The target is a DUF4352 domain-containing protein from Gordonia.

Target sequence: MSDGAAGSFVVTSVETGIPAVGDYFTDTAQGAYTIITVTVTNTSNHSIDFNASEQHVRDASNRVFRVDGSATSLASDGDAGWFNDINPGNSVTVRLVFDMPKGSMPATIALRASGGRPALVALQ

Starting minibinder sequence: EIYLSAKEIVKILQEKEGSNPSELYEEFKELIKENPKISPEEVYEELKKSGNSFIIAILVKVVKELQ

The predicted pose of the binder on its target:
Amino acid sequence: MSDGAAGSFVVTSVETGIPAVGDYFTDTAQGAYTIITVTVTNTSNHSIDFNASEQHVRDASNRVFRVDGSATSLASDGDAGWFNDINPGNSVTVRLVFDMPKGSMPATIALRASGGRPALVALQ
Amino acid sequence: EIYLSAKEIVKILQEKEGSNPSELYEEFKELIKENPKISPEEVYEELKKSGNSFIIAILVKVVKELQ
């Protein structure tokens, strides 16, 4: 069964150069945080999952970054991004946080659900 | 008085990582209540060391409710 494109992804925000995230707890970037907000819609006829740990960004120099797990948890409301089972036709919006070298330019994000094929989305 | 360390609290929570979020949330609240000498900040720092980002998200929710 070929469900590689089970989700539809919309990047709704890209914030760069963020030095810290959080409220009660805070994390400071080694470089600077890039925060990417994504709306994930289940376009299939069965439940899919979306997990922040599977998503990655490439910068303009083709360096690869995965989410900063603690920063992503601090920037999210509760467990969003980690434990998202999405029923058919439903959507969730998540914030993904990446610790990237200062001045780096996020170029693309690879987004996937349920272990399917990544969708590549330009961030510029 | 038999209290757990932050490390022991994190270990208990990691062993329950496959539980649904509501069960983990309630367990977390009880562990904090039963161990009044441990600050949420100490638990957070231990969770960061272990890389357990899902449980960090639950802790953020617990702390918000205790406010």
């Amino acid at each position: 069964m070929s469900d590689g494109a089970a989700g539809s992804f919309v990047v709704t925000s890209v914030e760069t150069g963020i030095p810290a995230v959080g409220d009660y707890f805070t994390d400071t970037a080694q470089g600077a945080y890039t925060i990417i907000t994504v709306t994930v819609t289940n376009t299939s006829n069965h439940s899919i999952d979306f997990n922040a740990s599977e998503q990655h960004v490439r910068d303009a120099s083709n360096r690869v970054f995965r989410v900063d797990g603690s920063a992503t948890s601090l920037a999210s409301d509760g467990d969003a991004g980690w434990f998202n089972d999405i029923n058919p036709g439903n959507s969730v919006t998540v914030r993904l946080v990446f610790d990237m070298p200062k001045g780096s330019m996020p170029a693309t994000i690879a987004l996937r659900a349920s272990g399917g094929r990544p969708a590549l989305v330009a961030l510029q | 008085e038999i209290y757990l360390s932050a490390k022991e609290i994190v270990k208990i929570l990691q062993e329950k990582e496959g539980s649904n979020p509501s069960e983990l949330y309630e367990e977390f609240k009880e562990l904090i209540k039963e161990n009044p000498k441990i600050s949420p900040e100490e638990v957070y720092e231990e969770l960061k060391k272990s890389g357990n980002s899902f449980i960090i998200a639950i802790l953020v929710k617990v702390v918000k409710e205790l406010q």

Every structure and every change in binding described here is a computed prediction, not a measurement.

## Variant 1

Together, P21→M, K48→N and I58→A are a predicted loss for binding. In binder helix 3, K48 forms a salt bridge with target D27. The shorter, neutral asparagine gives this up and hydrogen-bonds to target S70. M21 in helix 2 gains packing against target D79, while position 58 in helix 4 loses a glancing contact with it. The missing charge pair is a plausible cause, though it is not tested alone.

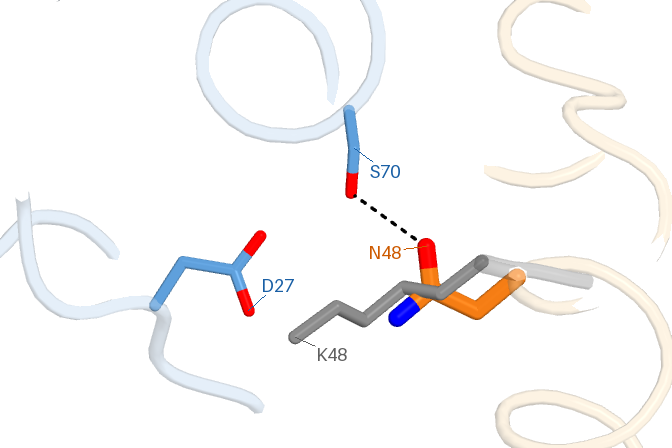
K48→N beside target D27 and S70, with the old side chain in gray, the new one in orange and target residues in blue. These views use one predicted model apiece and draw its polar contacts as dashes; only those that persist from model to model count as bonds in the text.

## Variant 2

In simulations of the complex, the variant with F54→Y and A57→S is predicted to bind about as favorably as the starting design. Both helix 4 positions stop packing against target D79, but tyrosine keeps the ring's contacts with target W82 and F83. This suggests that the aromatic pair matters more than D79. The starting design stays in place.

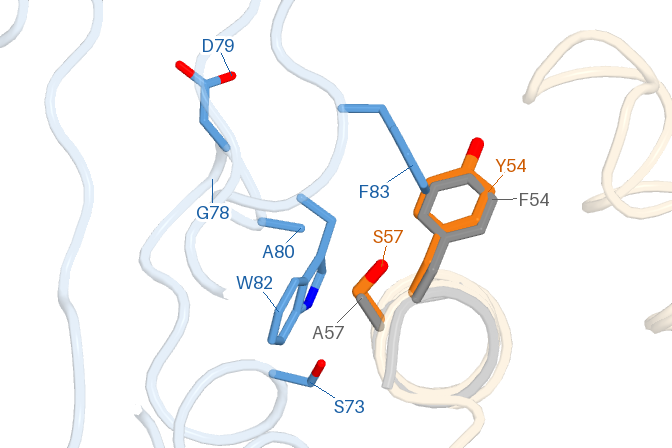
F54→Y and A57→S near target S73, D79, W82 and F83.

## Variant 3

The variant with Y44→W, A57→V and K61→E is predicted to bind the target far worse. Y44 in binder helix 3 lies against target F25 and L74 and hydrogen-bonds to D27. Tryptophan is bulkier and lacks the hydroxyl, valine adds bulk beside target D79, and E61 adds negative charge to a binder facing an acidic site. Any of these could hurt, but the variant cannot be placed reliably on the target, so its contacts are unknown.

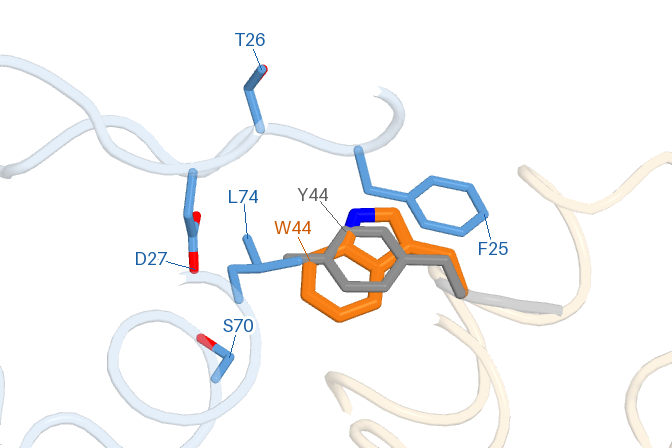
Y44→W with target F25, D27 and L74.

## Variant 4

If the binder acquires E41→R, F54→L and Q67→I, the complex is expected to be less stable. Leucine at 54 keeps target W82 but loses D79 and F83. R41 hydrogen-bonds to the backbone of target Y24 and shifts its packing to F25, while the binder's terminal I67 settles against Y24. These new contacts apparently do not make up for what is lost.

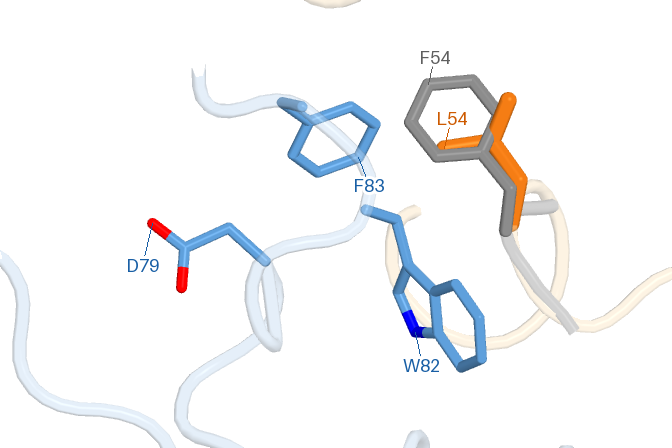
F54→L with target D79, W82 and F83.

## Variant 5

The pair S50→K and S53→I is a computed loss for binding. S53 in binder helix 4 nestles against target G69 and W82 and makes a backbone hydrogen bond to S73. Isoleucine keeps that bond and G69 but loses W82, so a branched side chain may fit poorly here. Binder position 50 has no lasting contact with the target before or after.

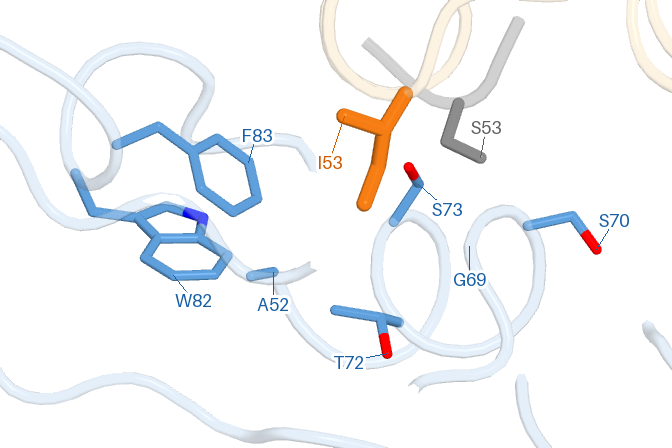
S53→I among target G69, S70, S73 and W82.

## Variant 6

In simulations, the variant with I38→V and P40→L is predicted to bind more favorably than the starting design. Position 40 in binder helix 3 rests on target Y24 and F25 in both designs, and the larger leucine may cover these rings better. Loop position 38 stays off the interface, although an indirect effect is possible. Binder V60 also shifts from target F25 to L74. Both mutations are carried forward in the best design so far.

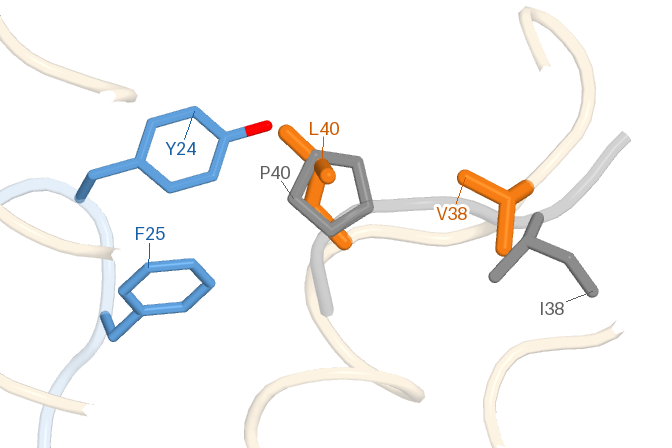
P40→L and I38→V, shown with target Y24 and F25.

## Variant 7

The variant with Y3→N, S53→G and F54→Y is modelled as binding worse than the best design so far. Glycine at 53 makes backbone hydrogen bonds to target S73 and W82, but serine's packing against G69 and W82 is gone. Binder Y54 retains only target W82, and loop position 3 stays out of contact. Thinner packing around the target's aromatic pair is a likely explanation.

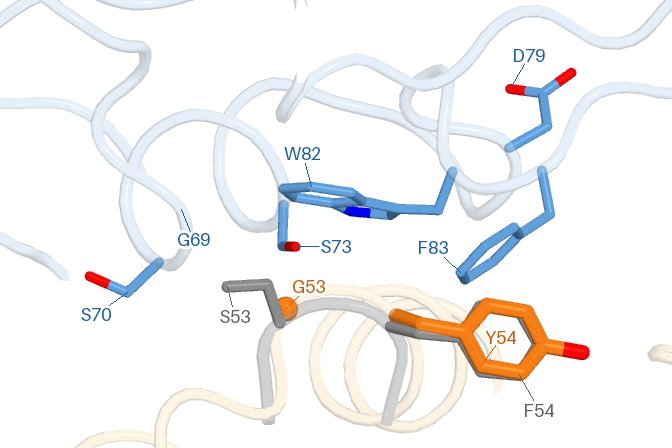
S53→G and F54→Y near target G69, S73, W82 and F83.

## Variant 8

With I32→L and F54→Y in the binder, the complex is expected to be about as stable as before. Position 32 in helix 2 does not engage the target. As in variant 2, tyrosine gives up target D79 but holds both W82 and F83, so its added hydroxyl appears tolerated. Neither mutation is adopted here.

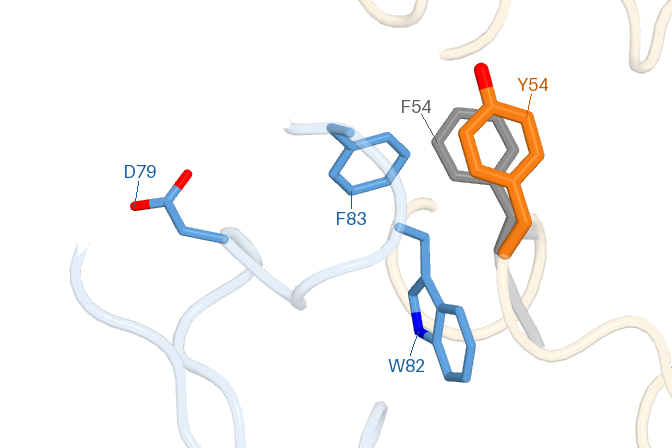
F54→Y beside target D79, W82 and F83.

## Variant 9

Combining L40→E, I56→R and V63→L is a large predicted loss for binding. Binder L40 and V63 normally share target Y24 and F25, while I56 lies across S70 and S73 of a target helix. Two of the mutations put charges where hydrocarbon side chains sit, and burying a charge without a partner is usually costly. That reading is tentative, because no dependable model of this complex emerges.

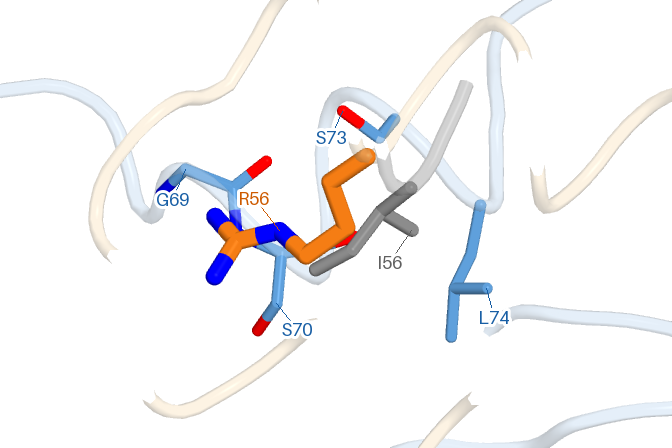
I56→R, overlaid on the earlier design's pose, with target G69, S70, S73 and L74.

## Variant 10

The variant with F54→Y, A57→R and K64→R is computed to bind less favorably than the best design so far. R57 reaches target S73, G81 and W82 and hydrogen-bonds to the G81 backbone. However, binder S53 loses its packing with target W82, and Y54 touches only that tryptophan. The salt bridge from position 64 moves from target D77 to D23. The long arginine at 57 may be gaining contacts at its neighbors' expense.

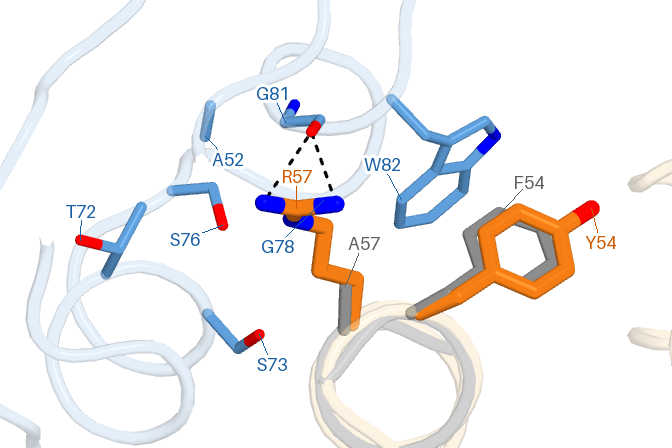
A57→R and F54→Y with target S73, G81 and W82.

## Variant 11

The variant with F54→I and V63→R is predicted to bind the target worse. Isoleucine at 54 keeps only target F83. R63 in helix 4 still lies against target Y24 and F25, but brings a charge to those rings, and binder E41 replaces L40 as a partner of Y24. Both aromatic patches of the target are disturbed, so either could account for the result.

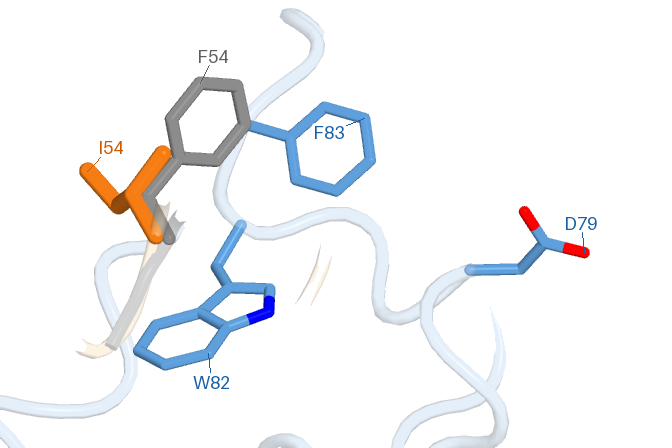
F54→I next to target D79, W82 and F83.

## Variant 12

If the binder takes on F54→H and V63→F, the modelled complex is about as stable as before. Histidine's flat ring spans target W82 and F83, and F63 keeps valine's contacts with target Y24 and F25. Binder L40 again loses Y24, so that change alone seems insufficient to explain variant 11. The best design so far is unchanged.

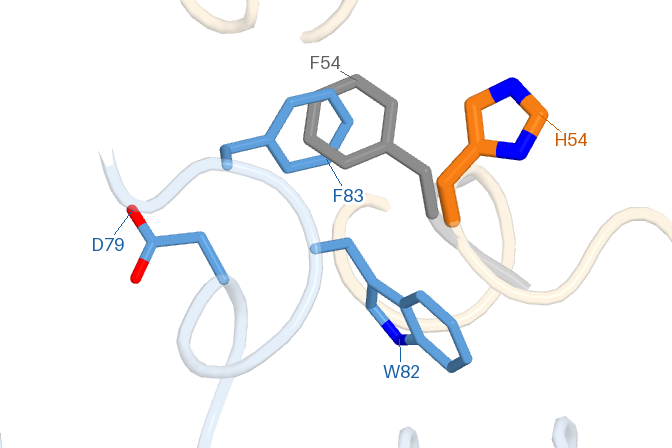
F54→H with target D79, W82 and F83.

## Variant 13

Together, I56→V and L59→V are a computed loss for binding. Each removes one carbon from a side chain in binder helix 4. V56 keeps target S70 but loses S73, and V59 only grazes target F25, where leucine was well seated. Although binder A57 and V60 gain contacts with a target loop, valine appears too short at one or both mutated positions.

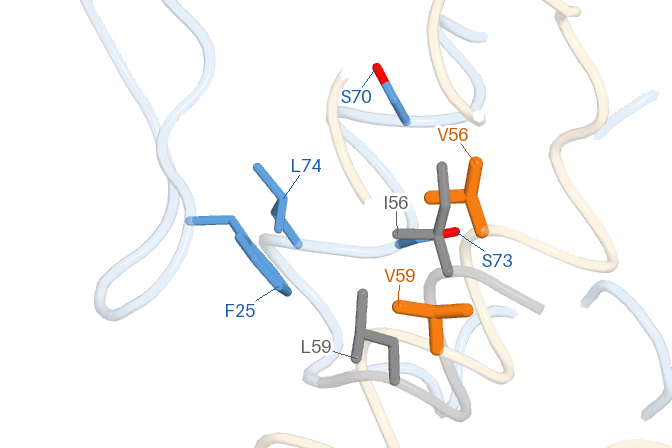
I56→V and L59→V with target F25, S70, S73 and L74.

## Variant 14

In simulations, the variant with K48→N and L59→K is predicted to bind far less favorably than the best design so far. Asparagine removes the charge that pairs with target D27, and lysine puts a charge where leucine meets target F25. The binder's placement is too uncertain to reveal new contacts. K48→N accompanies a smaller predicted loss in variant 1, which casts suspicion on L59→K without isolating it.

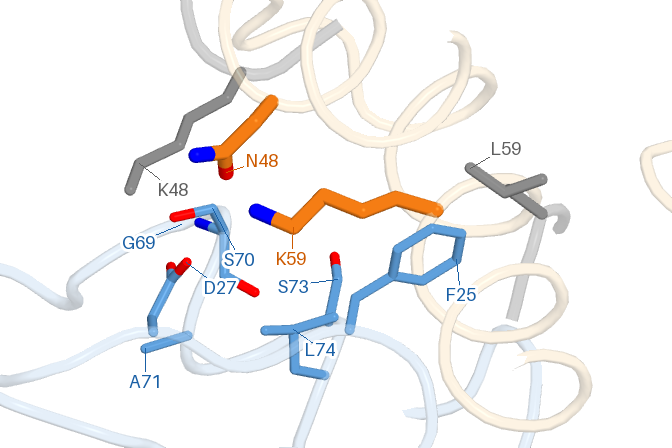
K48→N and L59→K, superimposed on the earlier design's pose, with target F25, D27, S70 and L74.

## Variant 15

The variant with K48→R and Q67→S is predicted to bind about as well as the best design so far. R48 stays against target S70 but loses the D27 salt bridge, and S67 drops a faint contact with target Y24. Meanwhile, binder K61 gains a salt bridge to target D79, which may compensate. The D27 pairing therefore does not seem indispensable. Neither mutation is kept.

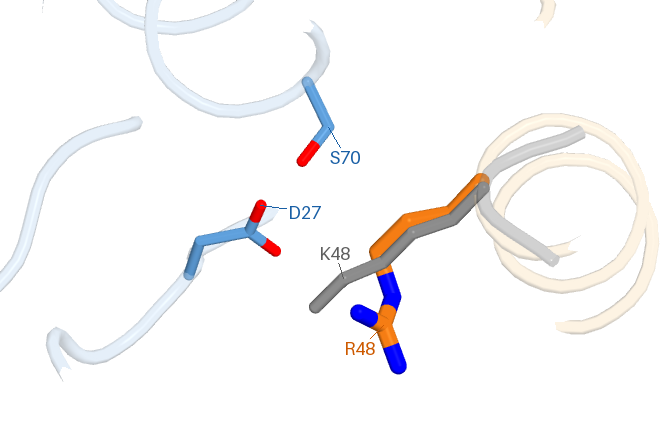
K48→R beside target D27 and S70.

## Variant 16

Assuming the binder acquires P21→D and F54→L, the complex is expected to remain about as stable. D21 sits near target D79, a meeting of like charges with no evident net cost. Leucine at 54 reaches both target W82 and F83, unlike in variant 4, suggesting that spanning the pair matters more than having a ring. This variant is not carried forward.

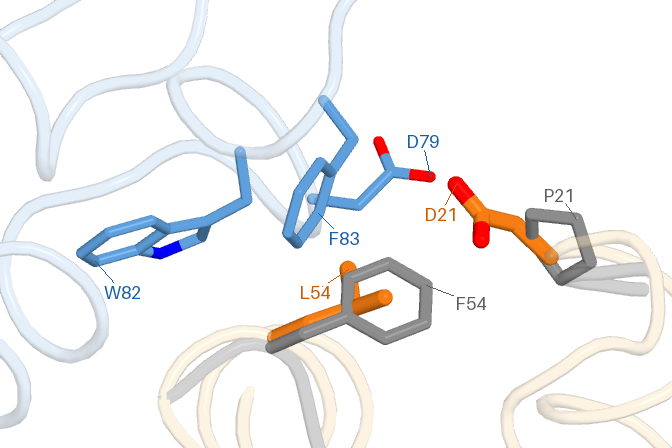
F54→L and P21→D near target D79, W82 and F83.

## Variant 17

The combination of F54→Y, A57→S and E65→A is a predicted gain for binding. Y54 holds target W82 and F83, S57 brushes target S73, S76 and W82, and binder K61 gains packing against target G78. Position 65 has no persistent target contact, but alanine favors helices, and removing a negative charge could suit this acidic site.

The first two mutations make little predicted difference in variant 2. That variant lacks I38→V and P40→L as well as E65→A, however, so the alanine cannot take sole credit. All three mutations join the best design so far.

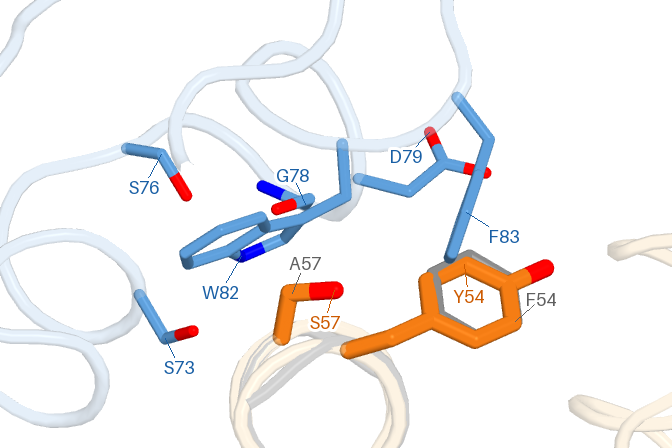
F54→Y and A57→S among target S73, S76, G78, W82 and F83.

## Variant 18

In the simulated complex, the variant with Y25→F and S53→G is predicted to bind less favorably than the best design so far. The binder's position 25, in helix 2, is off the interface. G53 again makes backbone hydrogen bonds to target S73 and W82 while forfeiting serine's packing. Binder K48 loses target S70 and binder V60 loses target L74, and a new salt bridge from K61 to target D79 seems not to compensate.

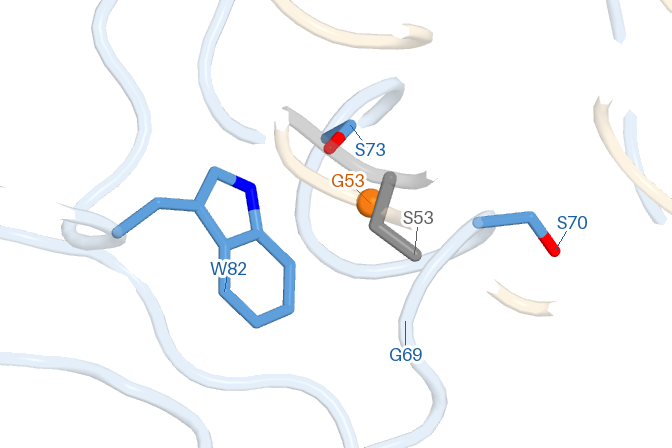
S53→G with target G69, S70, S73 and W82.

## Variant 19

The variant with E30→R and S53→G is computed to bind the target worse. Position 30 in binder helix 2 makes no lasting target contact, and G53 once more trades packing against target G69 and W82 for an extra backbone hydrogen bond. All three glycine variants fare worse despite different accompanying mutations, which points to S53→G. Lost packing and glycine's tendency to loosen helices are both plausible reasons.

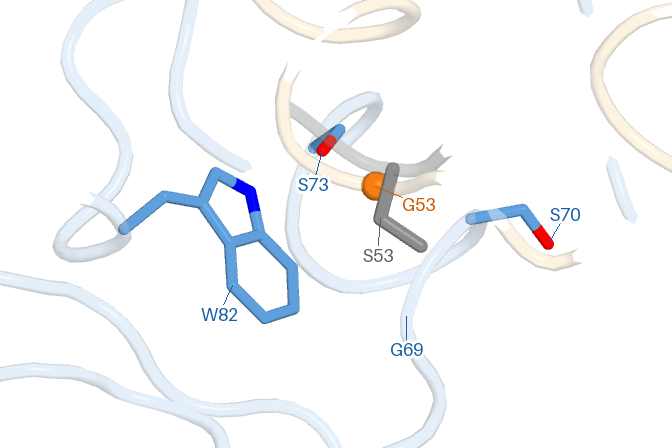
S53→G alongside target G69, S70, S73 and W82.

## What the target wants from a binder

The best design overall is variant 17, carrying I38→V, P40→L, F54→Y, A57→S and E65→A. It is predicted to bind far better than the starting design, and its interface is modelled with confidence.

Final sequence: EIYLSAKEIVKILQEKEGSNPSELYEEFKELIKENPKVSLEEVYEELKKSGNSYIISILVKVVKALQ

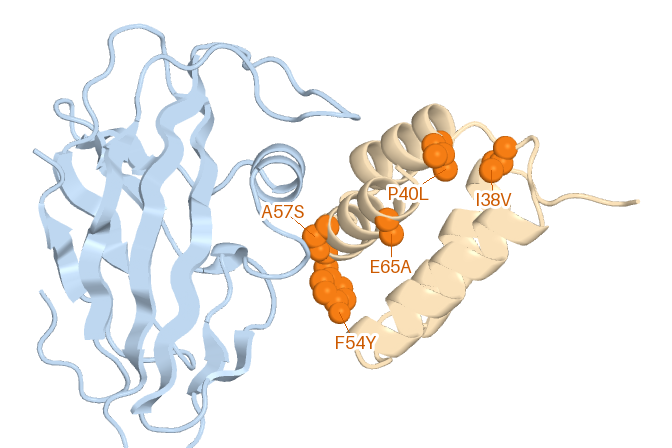
The whole final complex, with the target in pale blue, the binder in pale orange and the side chains that differ from the start as orange spheres.

The predictions favor a binder that covers two aromatic patches on the target. At the first, Y24 and F25, they favor hydrophobic side chains at binder positions 40, 59 and 63, here leucine, leucine and valine. Binder Y44 complements these, contacting target F25 and L74 while hydrogen-bonding to D27.

At the second patch, target W82 and F83, they favor a side chain at binder position 54 that touches both rings. Phenylalanine, tyrosine, histidine and leucine can each do so, whereas every variant that reaches just one ring is predicted to bind worse. Along the target helix, the preferred binder residues are a small serine at 53 and isoleucine at 56. Serine or alanine suits position 57, and lysines at 48 and 64 pair with target D27 and D77.

The predictions argue against glycine or isoleucine at 53, shortening 56 and 59 together, and placing charges at 40, 56, 59 or 63. Variants with tryptophan at 44, asparagine at 48, or valine or arginine at 57 also fare poorly. Because every variant combines mutations, these preferences are inferences, firmest where a pattern recurs, as at positions 53 and 54.